The site on this target, the transcription regulator PadR N-terminal domain-containing protein, poses a problem of mixed chemistry. Exposed tyrosines lie among lysines, arginines and polar loops, so a binder has to cover aromatic surface while accommodating the charges and hydrogen-bonding groups around it.

The target sequence: MAMNDPDAYLKKFQKELSAGTVSLALLAVLAQADAPLYGYLIAKRLERLDGVLSGKQSALYPVLRNLEGAGLLQSHVEPSASGPPRRYYRITETGRDCLRAWTAAWRATRDSVDSVLEGTHS

The starting design, a 63-residue minibinder: MLDKEFLEFVEDFEKKSKNEEAKKFLRSFVKDLEEVPEKEKKEVIEQAKGDFSEHLKEELKKQ

Co-folded model of the target and the binder:
């Protein structure tokens, strides 16, 4: 950690926010999708959200696997005759239940933090 | 540590694809891979190879 560098502290803070929010954003992206998505498309949709990936596109894949292991996502592999197969993800019914609960928890946290922030000199 | 085969895959994709957004994404992905824990790199690379390999095939079929 760089001492006395505000930009270094901001980057650290952004990484911590990303770590706490990326799973919520992933579920939301997949719930909104018309069809199963593969990792690159998921990352592209998340890239438009400032700070969610913190510019770490490769970090997405372990999170997807963890969510699938928890039963919140399901995947299938589309075979390829001439290359590595592509893995597509979709949200499960359990994942949709978690999305609703996590959205409510996020909104409560957001409101609580915003309430404290309104007490500052900004 | 990056796999030579993956770096060759990336160079091949950049040579063949006309999709500048996908090429930019793949370059950023390669840069970020150094921060992925070693025990996870192999699977992360294999998923990326699958994603971009199929992307390129779909792109070339349209040409």
């Amino acid at each position: 950690m760089a001492m006395n560098d505000p930009d270094a502290y901001l980057k650290k803070f952004q990484k911590e926010l990303s770590a706490g929010t990326v799973s919520l954003a992933l579920l939301a992206v997949l719930a909104q999708a018309d069809a199963p998505l593969y990792g690159y498309l998921i990352a592209k949709r998340l890239e438009r959200l400032d700070g969610v990936l913190s510019g770490k596109q490769s970090a997405l894949y372990p999170v997807l696997r963890n969510l699938e292991g928890a039963g919140l996502l399901q995947s299938h592999v589309e075979p390829s005759a001439s290359g590595p197969p592509r893995r597509y993800y979709r949200i499960t019914e359990t994942g949709r239940d978690c999305l609703r609960a996590w959205t409510a928890a996020w909104r409560a946290t957001r409101d609580s933090v915003d309430s404290v922030l309104e007490g500052t000199h900004s | 540590m990056l796999d030579k085969e993956f770096l060759e895959f990336v160079e091949d994709f950049e040579k063949k694809s006309k999709n500048e957004e996908a090429k930019k994404f793949l370059r950023s992905f390669v840069k970020d891979l150094e921060e992925v824990p070693e025990k996870e790199k192999k699977e992360v690379i294999e998923q990326a190879k699958g994603d971009f390999s199929e992307h390129l095939k779909e792109e070339l079929k349209k040409q």

All structures here were predicted, and every effect on binding is a computed judgement of the interface, not a measurement.

The starting design met the target with its second and third helices. Each later design was made from the best one so far, the template, and compared with it. Mutations always refer to the binder.

The first design carried D51N, and the modelled interface deteriorated. In the template, this helix 3 aspartate lay against target Y38 and hydrogen-bonded to target Y61 and the backbone of target G39 and Y40. With asparagine, no reliable pose was predicted. Backbone NH groups suit a carboxylate, so replacing one accepting oxygen with a donor, and losing the charge, probably disrupted this network.

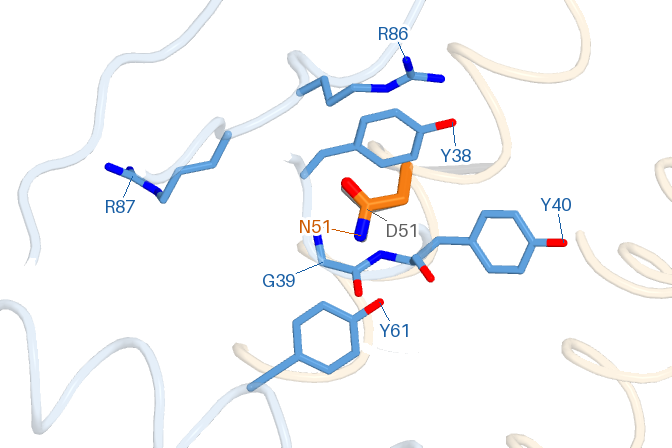
D51N laid onto the earlier design's pose near target Y38, G39, Y40 and Y61, with the old side chain gray, the new one orange and target residues blue. Each close-up shows one of several predicted models, with close polar atoms joined by dashes; the discussion ignores those that don't recur across predictions.

Next came L33F, which improved the modelled interface and became the template. The helix 2 leucine had only grazed target S58, whereas the phenylalanine made a backbone hydrogen bond with it. Binder S28 also gained hydrogen bonds to target Q57 and the backbone of target G55. These polar contacts suggest a small reseating of the helix more than a direct role for the ring.

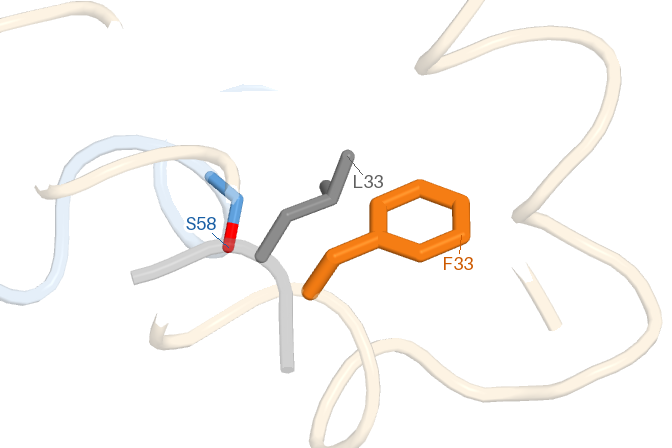
L33F beside target S58.

With Q47Y+D51W, the modelled interface deteriorated sharply. Binder Q47, in helix 3, had rested against target Y61 and R87 and hydrogen-bonded to target Y89, while binder D51 held the polar network one turn along. The variant could not be placed with confidence. Large rings plausibly crowded a region suited to smaller polar groups, though the blame cannot be divided between the mutations.

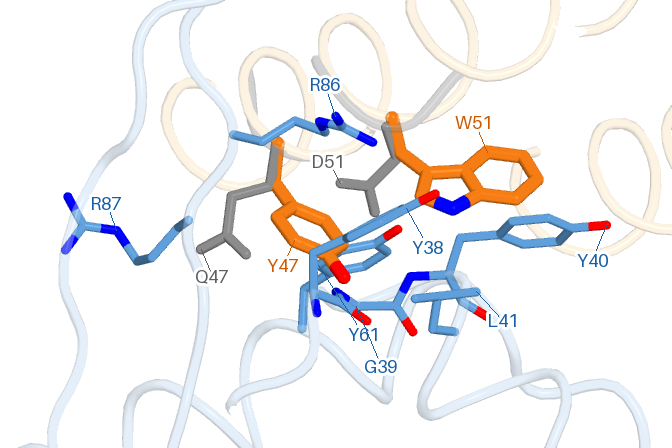
Q47Y+D51W laid onto the earlier design's pose near target Y38, Y40, Y61 and R87.

F25L was tried next, and the modelled interface deteriorated. The helix 2 phenylalanine had covered target Y40, A43 and Q57, and the leucine variant had no dependable pose. Leucine is also hydrophobic, so the ring's reach and flat face were probably what this patch needed.

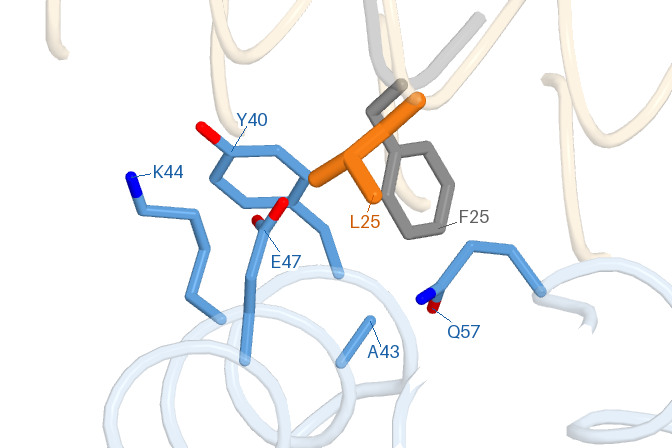
F25L near target Y40, A43 and Q57.

N19D improved the modelled interface and was carried forward. Neither residue at this loop position touched the target consistently, but nearby binder A22 gained contact with target Y40. Aspartate may have steadied the start of helix 2, although the contacts do not establish a cause.

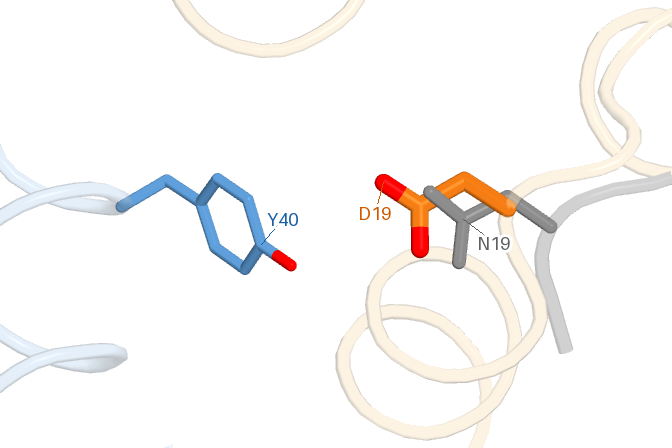
N19D with target Y40.

E43Q left the modelled interface about the same and was not kept. The helix 3 glutamate's salt bridge to target R65 became a hydrogen bond, while binder F29 and A48 picked up contacts with target Q57 and Y61, respectively. A neutral polar partner seemed sufficient for the arginine.

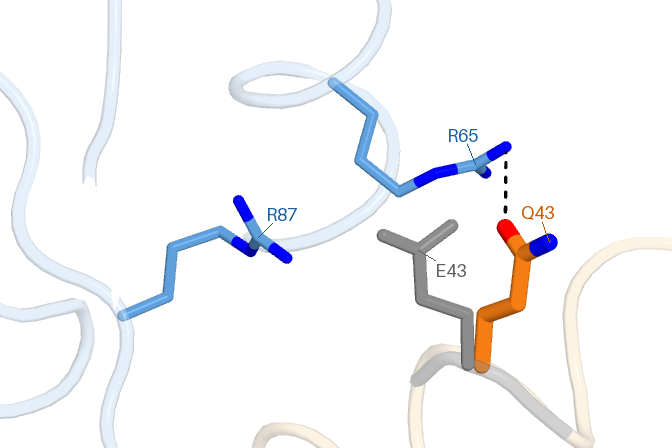
E43Q near target R65 and R87.

After E35M, the modelled interface was essentially unchanged, and the template stood. The glutamate at the end of helix 2 had formed a salt bridge with target K56, whereas methionine merely brushed target K15. The ion pair apparently added little, as is common where water competes for the charges.

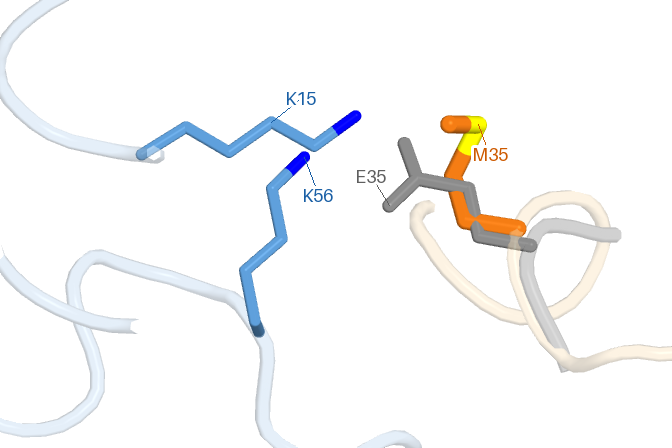
E35M with target K15 and K56.

The pair S28N+D32S improved the modelled interface and entered the template. In helix 2, binder N28 lay against target Q57, giving up the old serine's hydrogen bonds to target G55 and Q57. Binder S32 kept the aspartate's contacts with target K56 and S58, and traded a hydrogen bond to the backbone of target Q57 for one to the backbone of S58. Binder F29, A48 and H55 gained contacts, while others were lost, including that of binder K49 with target P84. A smaller residue at 32 may have let the helix sit closer, but neither mutation was tested alone.

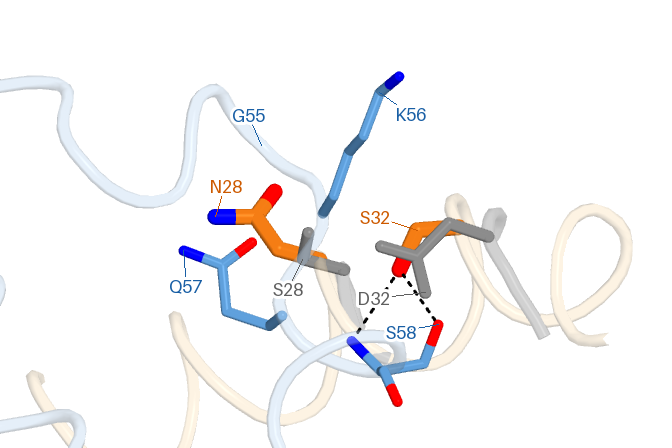
S28N+D32S near target G55, K56, Q57 and S58.

F52M followed; the modelled interface improved, and the mutation was retained. Both side chains at this helix 3 position rested on target Y40. Binder K49 regained target P84, while binder D51 lost some contact with target Y61. Flexible methionine may fit the tyrosine more easily than a rigid ring, but the contacts alone do not explain the gain.

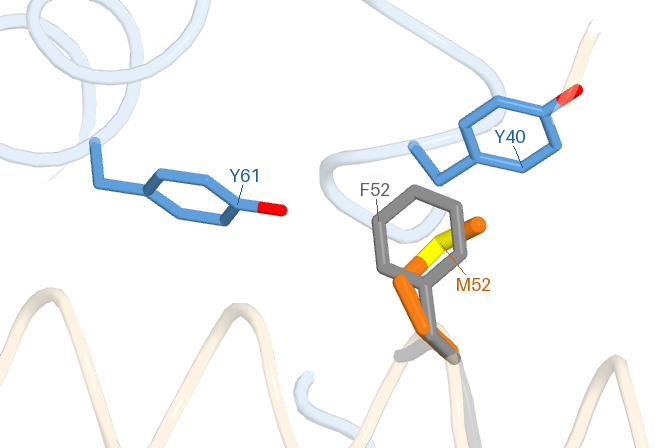
F52M near target Y40 and Y61.

With V44T+E54M, both in helix 3, the modelled interface improved, giving a new template. Binder T44 kept the valine's contact with target Y61, left target P62 and added a hydrogen bond to target R65, which binder E40 and Q47 now engaged too. Binder M54 gave up the glutamate's hydrogen bond to target S80 and spread across target E78, S80 and R86; binder K57 also lost its bond to S80. A hydroxyl suits the arginine, and methionine avoids placing an acid beside target E78, so either mutation could have contributed.

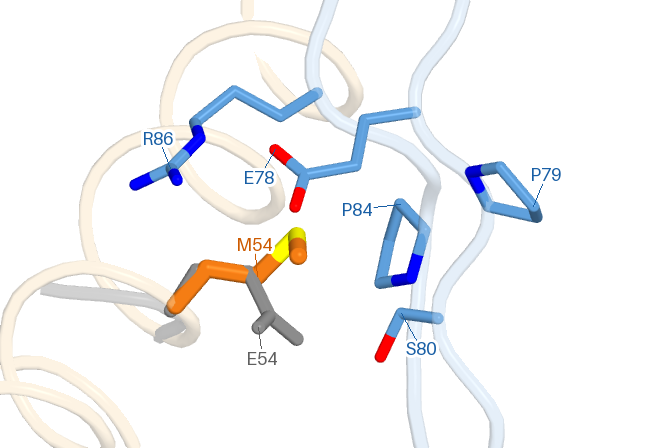
E54M, from the V44T+E54M design, near target E78, S80 and R86.

E21Q made no appreciable difference to the modelled interface and was set aside. At the start of helix 2, glutamine still lay against target K44 but lacked the glutamate's salt bridge, suggesting that the charge was dispensable.

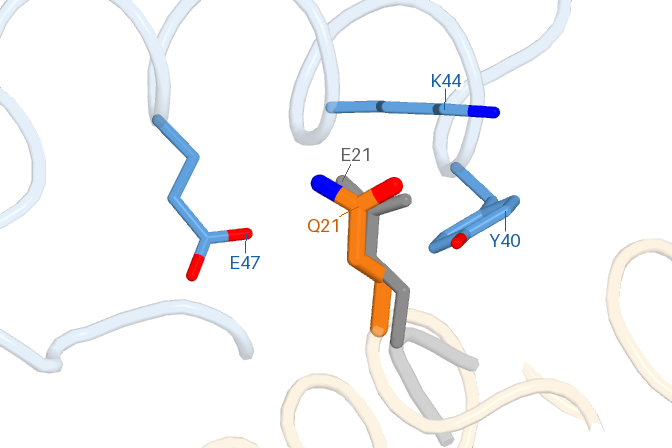
E21Q near target Y40 and K44.

The reversion F33L left the modelled interface level with the template, so phenylalanine stayed. Leucine now made the same packing contact and backbone hydrogen bond with target S58, and binder T44 also reached that serine. Whatever the ring had offered earlier, it no longer seemed necessary in this background.

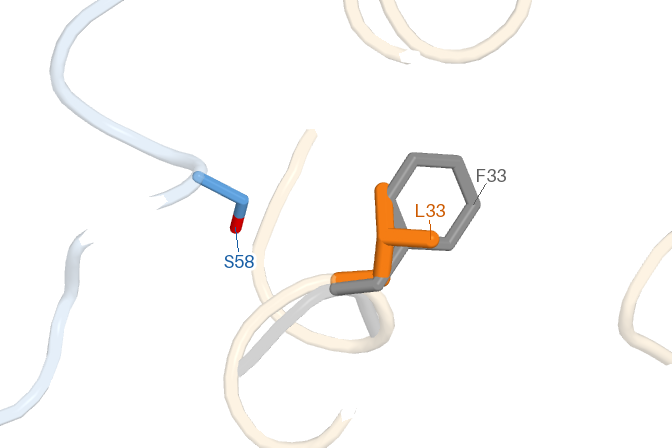
F33L beside target S58.

For E46A+E58D, the modelled interface held steady, and neither helix 3 mutation was adopted. Binder position 46 only skimmed target P84 with either residue. The shorter binder D58 kept the salt bridge to target R86 and no longer sat close to the like charge of target E78, but binder E43 lost its salt bridge to target R65. These effects may have cancelled, or each may have been minor.

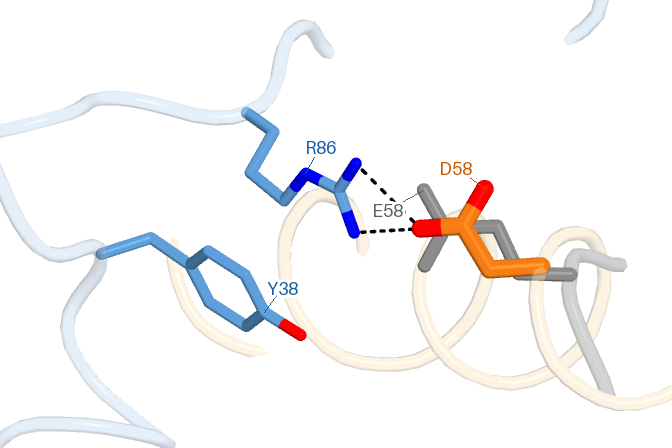
E58D, from the E46A+E58D design, near target Y38 and R86.

E21L produced no clear change in the modelled interface and was dropped. In place of the salt bridge to target K44, leucine made only glancing contact with that lysine and target Y40, so its hydrophobic bulk apparently found little to cover.

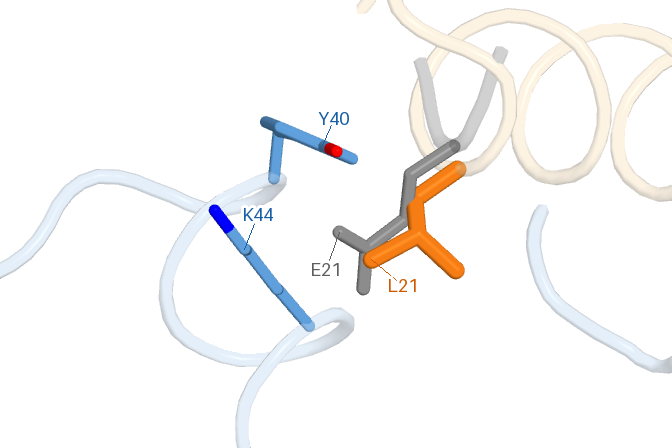
E21L near target Y40 and K44.

With E21A, the modelled interface again stayed much as it was, and the template kept its glutamate. Alanine lost target K44 altogether and scarcely reached target Y40. Together with the glutamine and leucine variants, this suggested that neither charge nor size mattered much here.

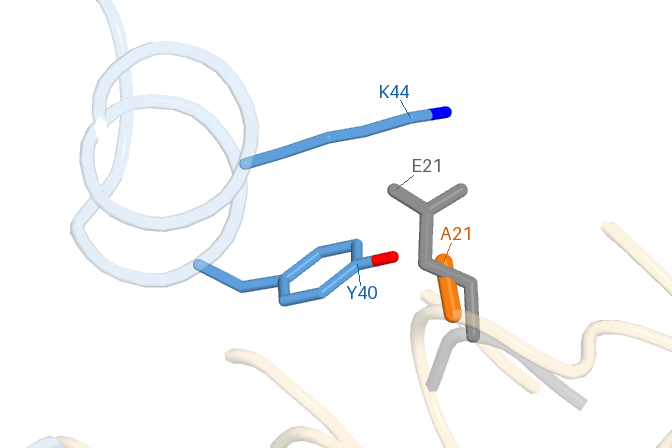
E21A near target Y40 and K44.

K49D was then tested, and the modelled interface deteriorated severely. The helix 3 lysine had leaned on target P84, and the aspartate variant yielded no trustworthy pose. That contact is an incomplete explanation, since S28N+D32S had lost it and still improved. Aspartate favors helices poorly and added negative charge to an already acidic stretch, so it may have unsettled the binder itself.

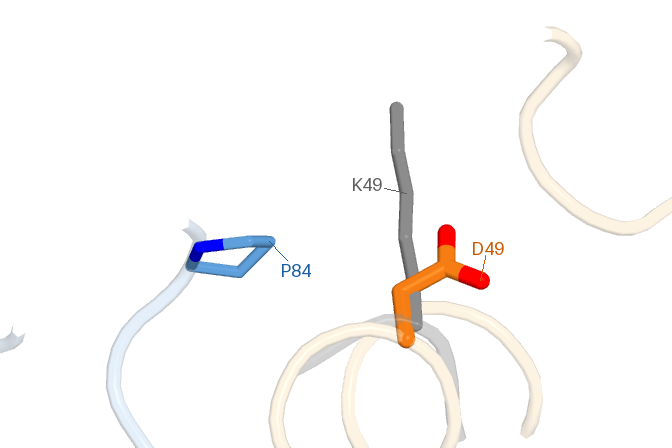
K49D beside target P84.

The best design overall was the template reached with V44T+E54M, which also carried N19D, S28N, D32S, L33F and F52M. Its modelled interface was confidently predicted and greatly improved over the start.

Its sequence: MLDKEFLEFVEDFEKKSKDEEAKKFLRNFVKSFEEVPEKEKKETIEQAKGDMSMHLKEELKKQ

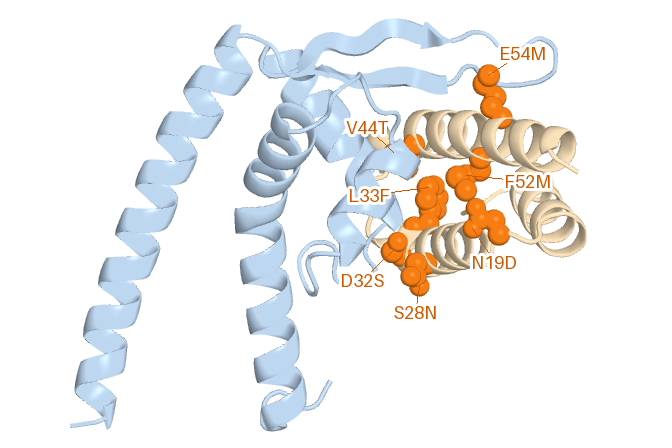
The final complex, with the target pale blue, the binder pale orange and the side chains that differ from the start shown as orange spheres.

For this target, the predictions favor a binder anchored by aspartate at 51, facing the target's G39 and Y40 backbone and Y61, and by phenylalanine at 25, covering target Y40, A43, Q57 and Y61. They also favor methionine at binder 52 against target Y40, aspartate at loop position 19, and keeping lysine at 49. Binder F29 and Q47 both lie against target Y61, but neither was tested alone. Supported only as pairs are asparagine at 28 with serine at 32, along target K56 to S58, and threonine at 44 with methionine at 54, beside target R65 and R86, respectively.

The salt bridges from binder positions 21, 35 and 43 each appear expendable, and position 33 accepts leucine or phenylalanine in the final background. The predictions argue against neutralizing binder D51, shrinking F25 to leucine, placing large aromatics at 47 and 51 together, or putting aspartate at 49.